The target is [ribosomal protein bS18]-alanine N-acetyltransferase from a Marinimicrobia bacterium.

Target sequence: MIIDGNKKYLNDIIIIEKKIYPQPWSKNHFENDLKHPAGYNKLFIIDDKCVAYLFGYSIKDEFHLNNLSVCKKYQKQGIATLLLNDVIQYSNNSNLSKILLEVRCDNYAAINLYEKFKFEKYSIRKDYYKKGKDAFLYTKSIK

Starting binder sequence: MLDEREQWALYYLFRDLVRHDAAVRAKYPDLDPDDYDDPVGVARFAAELFPEADPEFRAAYSPALFDLYERLRRAD

The predicted pose of the binder on its target:
């Protein structure tokens, strides 16, 4: 079940974030994003636990997808696809023209998902995450 | 003058620069984006940091974020 982001599940989110990423977002980072009045933050809930989340925001005609993560136990079950479809529908209904994101160059699963959804790489930020770990910049046009 | 949504967007720009831009990191190694949670005060700081950013890193920013920086810079 997809719900709006809230502090009730913050501990679940932090546990997932630390297990997935070598440089995880801090608790303070998530708390600040939850305060954002233009924030679009969605949680995927199973049995009263957060197992996946999407954090982003809109500005002008752009949606910035900042974090899309799925707990390892629930990966490969289409949950990331459901969250990505949700934000694409939101962006279309809000008359946004594009979605933008950054992804680690070695996150092949995420890259494959984004390309399946017609996201296209448009730039590279070298050493964005650390030396040798570039960010690929992707965008999807919303008609 | 920037509205609240625009100020939050510049807050995200600030965090991205402080965390990831090599030139900004070299000049301000003690800045920690987690120490800041006030988008109003931070929005102007982002405008001061953006010119310090590596030109290639800066050039990759979206049109909306670049436009917000330009509007804030010109207001001075």
């Amino acid at each position: 079940m997809i719900i709006d982001g809230n502090k009730k599940y913050l501990n679940d989110i932090i546990i997932i974030e630390k297990k997935i990423y070598p440089q995880p977002w801090s608790k303070n980072h998530f708390e600040n994003d939850l305060k954002h009045p233009a924030g679009y933050n969605k949680l995927f809930i199973i049995d009263d636990k957060c197992v996946a989340y999407l954090f982003g925001y809109s500005i002008k005609d752009e949606f910035h997808l900042n974090n899309l993560s799925v707990c390892k136990k629930y990966q490969k079950q289409g949950i990331a696809t459901l969250l990505l479809n949700d934000v694409i529908q939101y962006s279309n209904n809000s008359n946004l023209s594009k979605i933008l994101l950054e992804v680690r160059c070695d996150n092949y699963a995420a890259i494959n998902l984004y390309e399946k959804f017609k996201f296209e790489k448009y730039s590279i930020r070298k050493d964005y995450y650390k030396k040798g770990k570039d960010a690929f910049l992707y965008t999807k046009s919303i008609k | 003058m920037l509205d609240e949504r625009e100020q939050w967007a510049l807050y995200y720009l600030f965090r991205d620069l402080v965390r990831h831009d090599a030139a900004v990191r070299a000049k301000y190694p003690d800045l920690d984006p987690d120490d800041y949670d006030d988008p109003v005060g931070v929005a102007r700081f982002a405008a001061e940091l953006f010119p310090e950013a590596d030109p290639e890193f800066r050039a990759a920013y979206s049109p909306a974020l670049f436009d917000l920086y330009e509007r804030l810079r010109r207001a001075d």

All structures and binding outcomes described here are computed, and none has been measured.

Versus the starting design, Q7K+A60T is predicted to bind better. Position 7, in the binder's first helix, makes no lasting contact with either side chain. In helix 4, A60 only grazes the target, whereas T60 hydrogen-bonds to target R125 and rests against it and L137. Threonine's hydroxyl and methyl suit this partly polar, partly hydrophobic strand surface, making it the likelier contributor, though neither substitution is tested alone. This mutant becomes the working design.

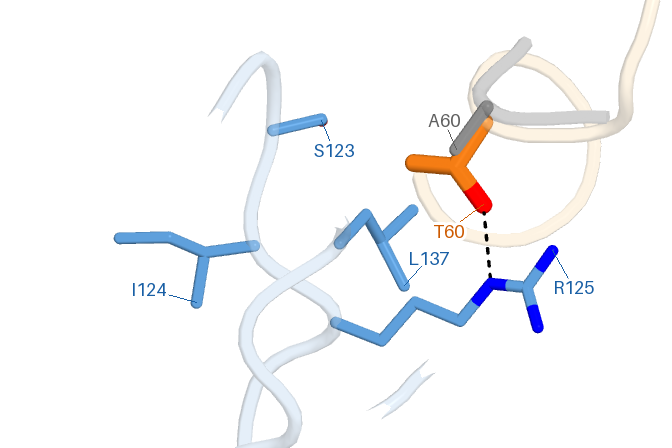
A60T beside target S123, R125 and L137, with the old side chain in gray, the new one in orange and target residues in blue. Each close-up shows one of several predicted models, with close polar atoms joined by dashes; the text goes by what most predictions agree on, which may be fewer bonds.

If E4R is introduced, binding is expected to weaken. Near the start of helix 1, E4 lies against target P37, which the arginine only brushes. This small change in contact does not clearly explain the result. E4 is retained.

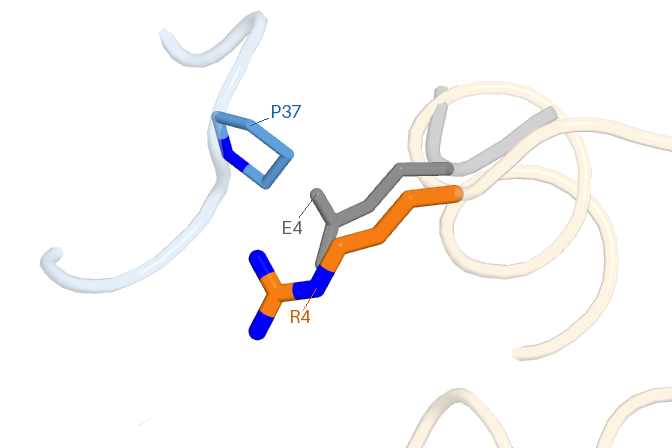
E4R beside target P37.

All told, the F57R+A64D mutant binds more weakly in the model. In helix 4, R57 gives up the phenylalanine's contact with target Y128 but hydrogen-bonds to the backbone of target K126. In helix 5, D64 loses the alanine's backbone hydrogen bond to target E62 and brings a negative charge close to target D61 and E62. Binder D16 also loses its salt bridge to target R125. Charge repulsion is a plausible cause, and the pair is set aside.

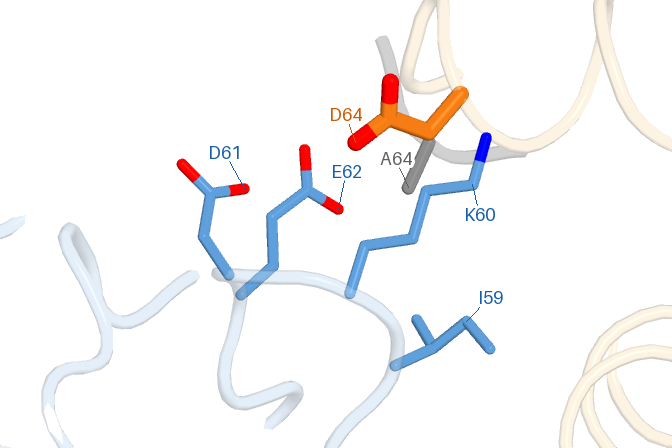
A64D beside target I59, K60, D61 and E62.

Built from the working design, A9W+H20Y+T60Y is predicted to be by far the weaker binder. Beforehand, helix 1 sets A9 against target I59 and hydrogen-bonds through H20 to the backbone of target Y128, while binder T60 engages target R125 and L137. The mutant cannot be placed reliably on the target, so its contacts are unknown. The larger aromatic rings may crowd these sites. None is kept.

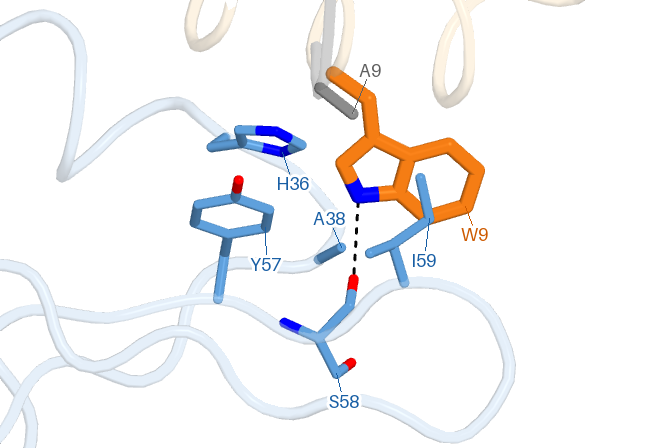
A9W with target H36, A38, Y57, S58 and I59.

Versus the working design, E4F+R5M+Y11S is predicted to bind worse. All three positions lie in helix 1. F4 preserves the contact with target P37. M5 lies against target P37 and A38, but lacks the arginine's hydrogen bond to target S58 and its contact with I59. The short S11 loses the tyrosine's hydrogen bond to target N32, a residue that binder W8 also leaves. The lost polar contacts may account for the decline, and the mutant is dropped.

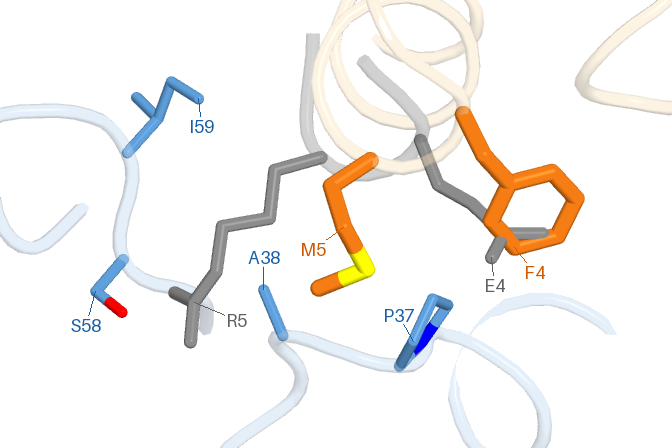
R5M and E4F near target P37, A38, S58 and I59.

With R5A+D67P introduced, modelled binding weakens. Alanine is too short to replace R5 against target A38, S58 and I59. Proline removes the salt bridge from binder D67 to target K60 and may distort helix 5, where L65 loses contact with target H64. Either substitution could be responsible, and neither is kept.

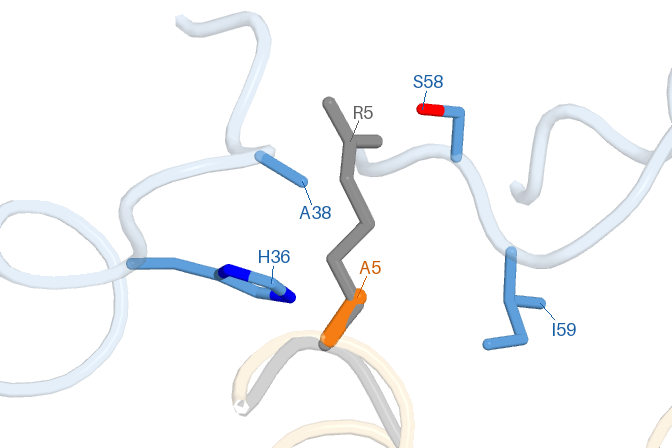
R5A near target H36, A38, S58 and I59.

Overall, the S62R mutant is computed to bind more weakly. S62, in the loop before helix 5, hydrogen-bonds to target E62. Arginine instead hydrogen-bonds to target H64, lies along it and forms a salt bridge with target E102. Meanwhile, binder T60 and Y61 lose their packing against target R125, and T60 also leaves target L137. The new salt bridge apparently does not repay the disturbance to its neighbors, so serine stays.

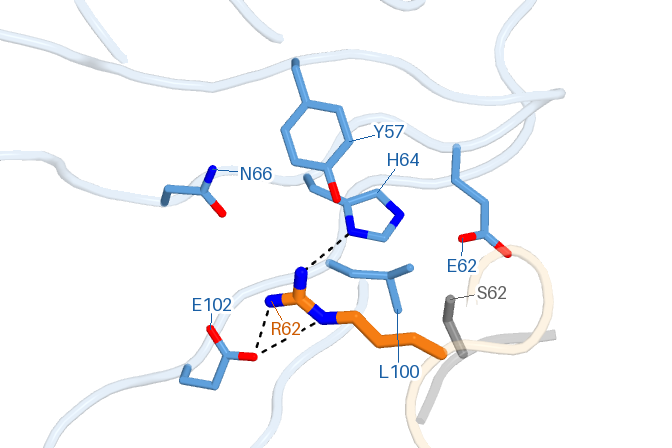
S62R with target Y57, E62, H64, N66, L100 and E102.

The R15Q+D67S mutant, made from the working design, is the weaker binder by prediction. In helix 1, R15 lies against target H29 and hydrogen-bonds to it, while the shorter glutamine finds no stable partner. In helix 5, serine trades the aspartate's salt bridge for a glancing contact with target K60. Both losses are plausible costs, and the charged residues are retained.

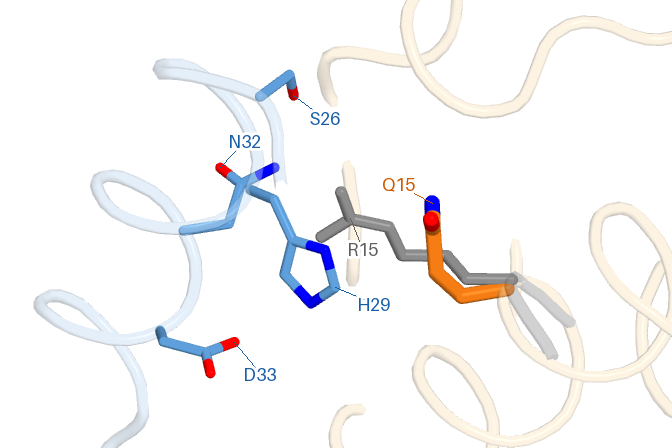
R15Q near target S26, H29, N32 and D33.

Compared with the working design, F57Q is predicted to bind better. The phenylalanine in helix 4 rests against target R125 and Y128, whereas glutamine hydrogen-bonds to the backbone of target K126. Arginine made that bond too, in a mutant that fared worse and also carried A64D. Glutamine may suit this basic patch because it donates a hydrogen bond without adding positive charge. F57Q joins the working design.

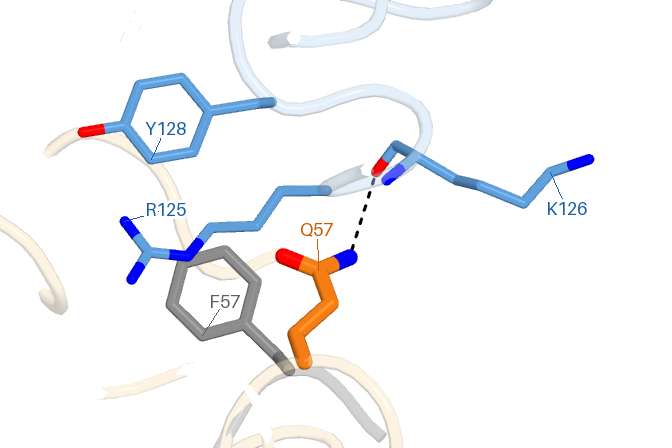
F57Q beside target R125, K126 and Y128.

If R15K+D16E+P63L is introduced, binding is expected to weaken sharply. In the working design, R15 engages target H29 and pairs with D33, while its helix 1 neighbor D16 forms a salt bridge to target R125 and a hydrogen bond to Y128. Binder P63, at the start of helix 5, scarcely meets target E62. No dependable bound arrangement emerges for the mutant. Preserving charge may not be enough when side-chain reach changes, although losing the proline could also matter. All three are discarded.

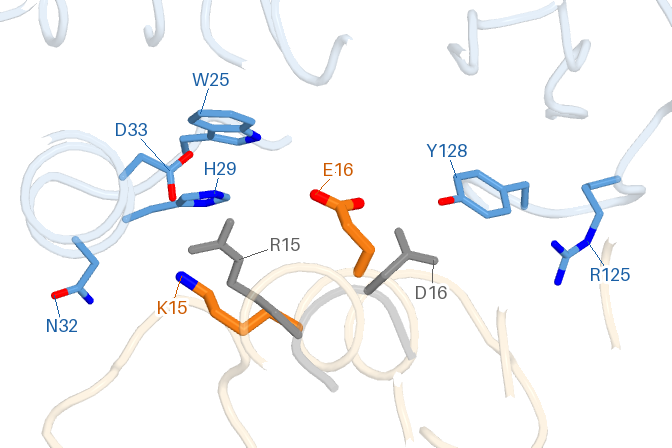
D16E and R15K with target W25, H29, N32, D33, R125 and Y128.

Taken together, R5E+Q57R+T60D binds far more weakly in the model. E5 keeps contact with target A38 but loses S58 and I59. R57 abandons the hydrogen bond to the target K126 backbone and sets its charge beside target R125. D60 still touches target L137, but hydrogen-bonds to target S123 in place of R125. Repulsion and the loss of established bonds probably combine, and the working design is unchanged.

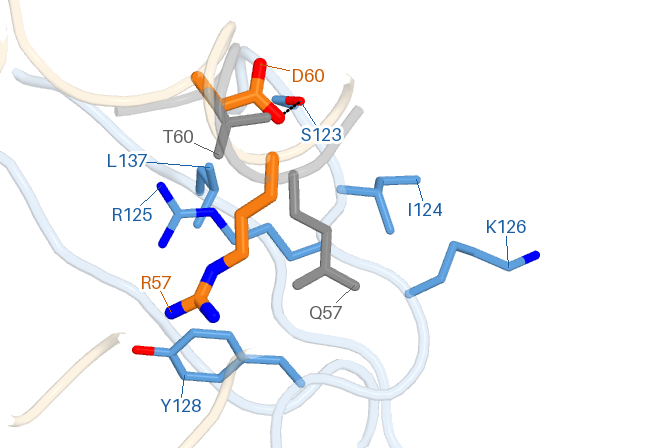
T60D and Q57R near target S123, R125, K126, Y128 and L137.

Built from the working design, Y36V is predicted to be neither appreciably stronger nor weaker. The tyrosine, in a binder loop, only skims target N28 and N32. With valine, the backbone hydrogen-bonds to both, and binder D34 and Q57 settle against target S26 and R125, respectively. These added contacts bring no evident benefit, and the substitution is not adopted here.

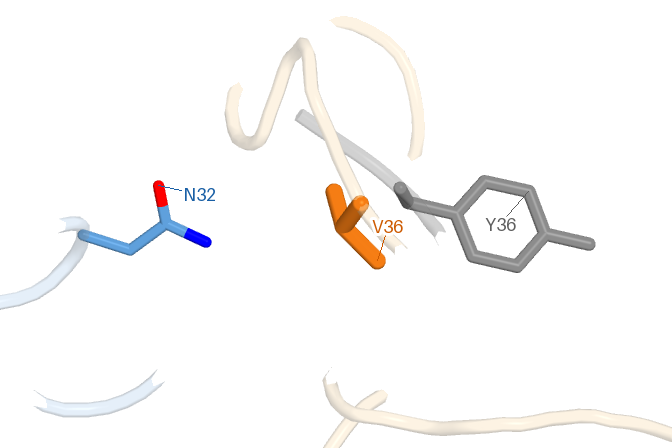
Y36V beside target N32.

Versus the working design, W8M+H20F+L68R is predicted to bind far worse. In helix 1, W8 spans target N32, K35, H36 and P37, while methionine shifts toward D33, A38, G39 and Y57. F20 touches target Y128 and Y129 but cannot make the histidine's hydrogen bond. In helix 5, R68 gives up the leucine's hydrophobic contact with target I59. Binder R15 also loses its salt bridge to target D33. The damage cannot be assigned to one substitution, and none is kept.

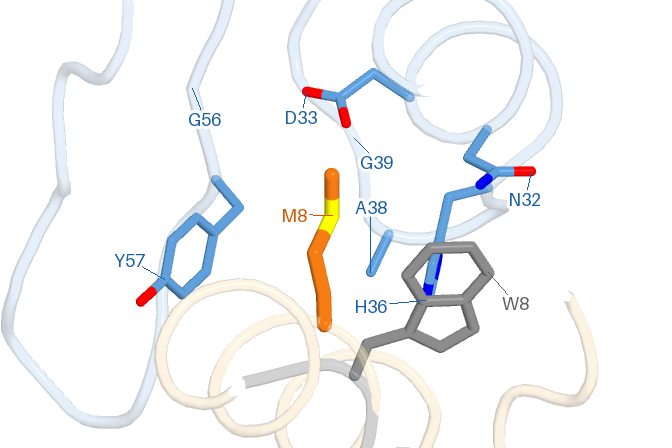
W8M with target N32, D33, H36, A38, G39 and Y57.

With A64I introduced, modelled binding stays about the same. In helix 5, isoleucine keeps the alanine's contacts with target K60 and E62 and adds I59, but loses the backbone hydrogen bond to E62. Elsewhere, binder Q57 gains contact with target R125, while binder E4, E6 and L65 lose some packing. The changes appear to cancel, suggesting that this site tolerates an uncharged, larger side chain. Alanine stays.

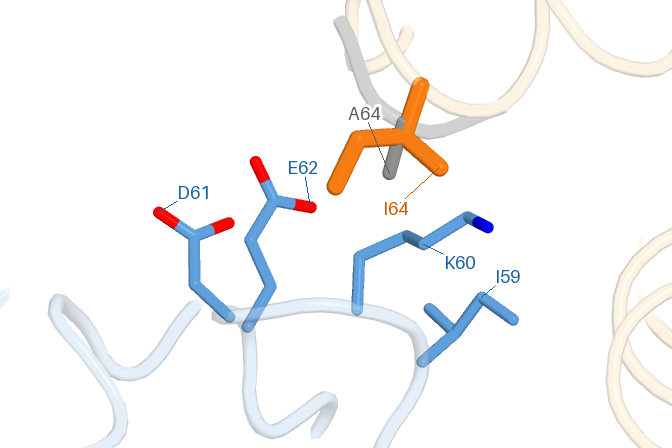
A64I beside target I59, K60, D61 and E62.

All told, the Y12V+Y36V+F66H mutant is computed to bind more strongly. In helix 1, Y12 covers target D33, H36 and Y57, whereas valine touches only Y57. Binder W8 leaves target N32 and now meets D33, A38 and Y57, so the smaller residue may let the tryptophan settle into vacated space. V36 only grazes target N32, and position 66 in helix 5 has no lasting contact before or after. Since Y36V alone made little difference, Y12V is the likeliest contributor, though it is not isolated. All three enter the working design.

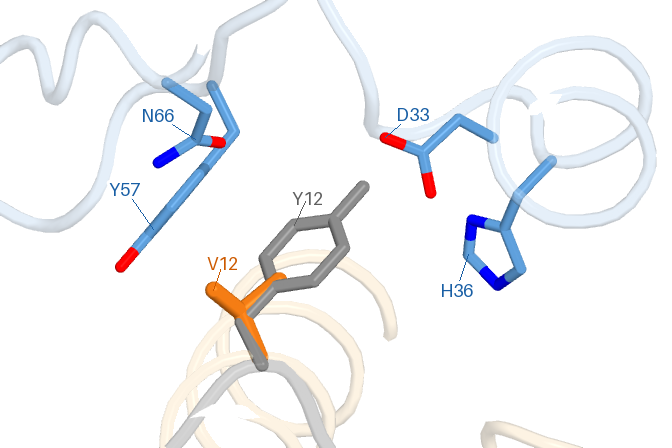
Y12V beside target D33, H36, Y57 and N66.

Made from this working design, Y61D is predicted to be much the weaker binder. The tyrosine, in the loop after helix 4, lies against target R125. Aspartate forms a salt bridge with that arginine and touches target Y122, but binder T60 loses its hydrogen bond to R125 and its contact with target L137. Binder R58 also comes close to the like-charged R125. As with S62R, a new salt bridge seems to cost more in neighboring contacts than it returns. Y61 stays.

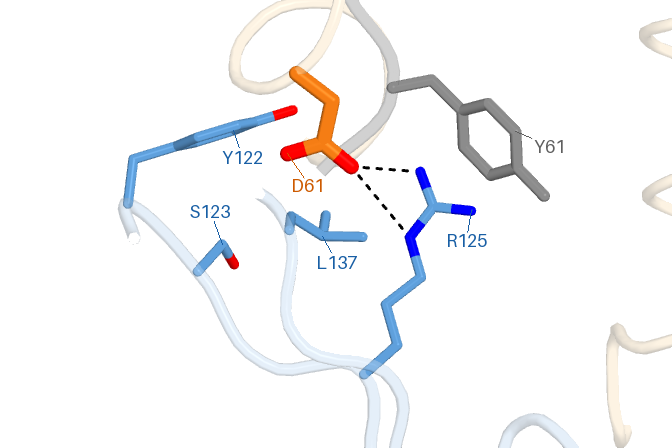
Y61D near target Y122, S123, R125 and L137.

The best design carries Q7K+Y12V+Y36V+F57Q+A60T+F66H. It is predicted to bind far better than the starting design, with a confidently modelled interface.

Final binder sequence: MLDEREKWALYVLFRDLVRHDAAVRAKYPDLDPDDVDDPVGVARFAAELFPEADPEQRATYSPALHDLYERLRRAD

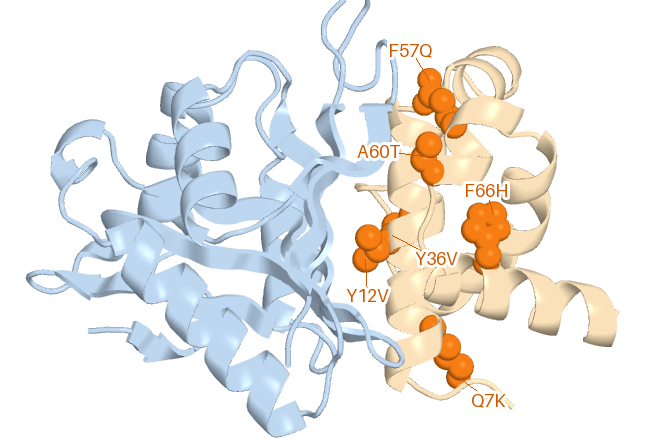
The whole final complex, with the target in pale blue, the binder in pale orange and side chains that differ from the start as orange spheres.

The predictions favor a binder that surrounds target R125 and Y128 with well-fitted partners: aspartate at binder position 16, histidine at 20, a neutral hydrogen-bond donor such as glutamine at 57, threonine at 60 and tyrosine at 61. Along helix 1, they favor arginine at 5 for target S58 and I59, arginine at 15 for target H29 and D33, and tryptophan at 8 with small hydrophobic residues at 9 and 12 around target Y57. On the other flank, they favor serine at binder position 62, an uncharged residue at 64, aspartate at 67 for target K60 and leucine at 68 for target I59. Many of these preferences rest on combined substitutions and remain tentative.

The predictions argue against arginine at binder position 4, positive charge beside target R125, negative charge beside target D61 and E62, and adding several bulky rings at once. They also disfavor new salt bridges from binder positions 61 or 62 that unsettle the contacts of neighboring T60.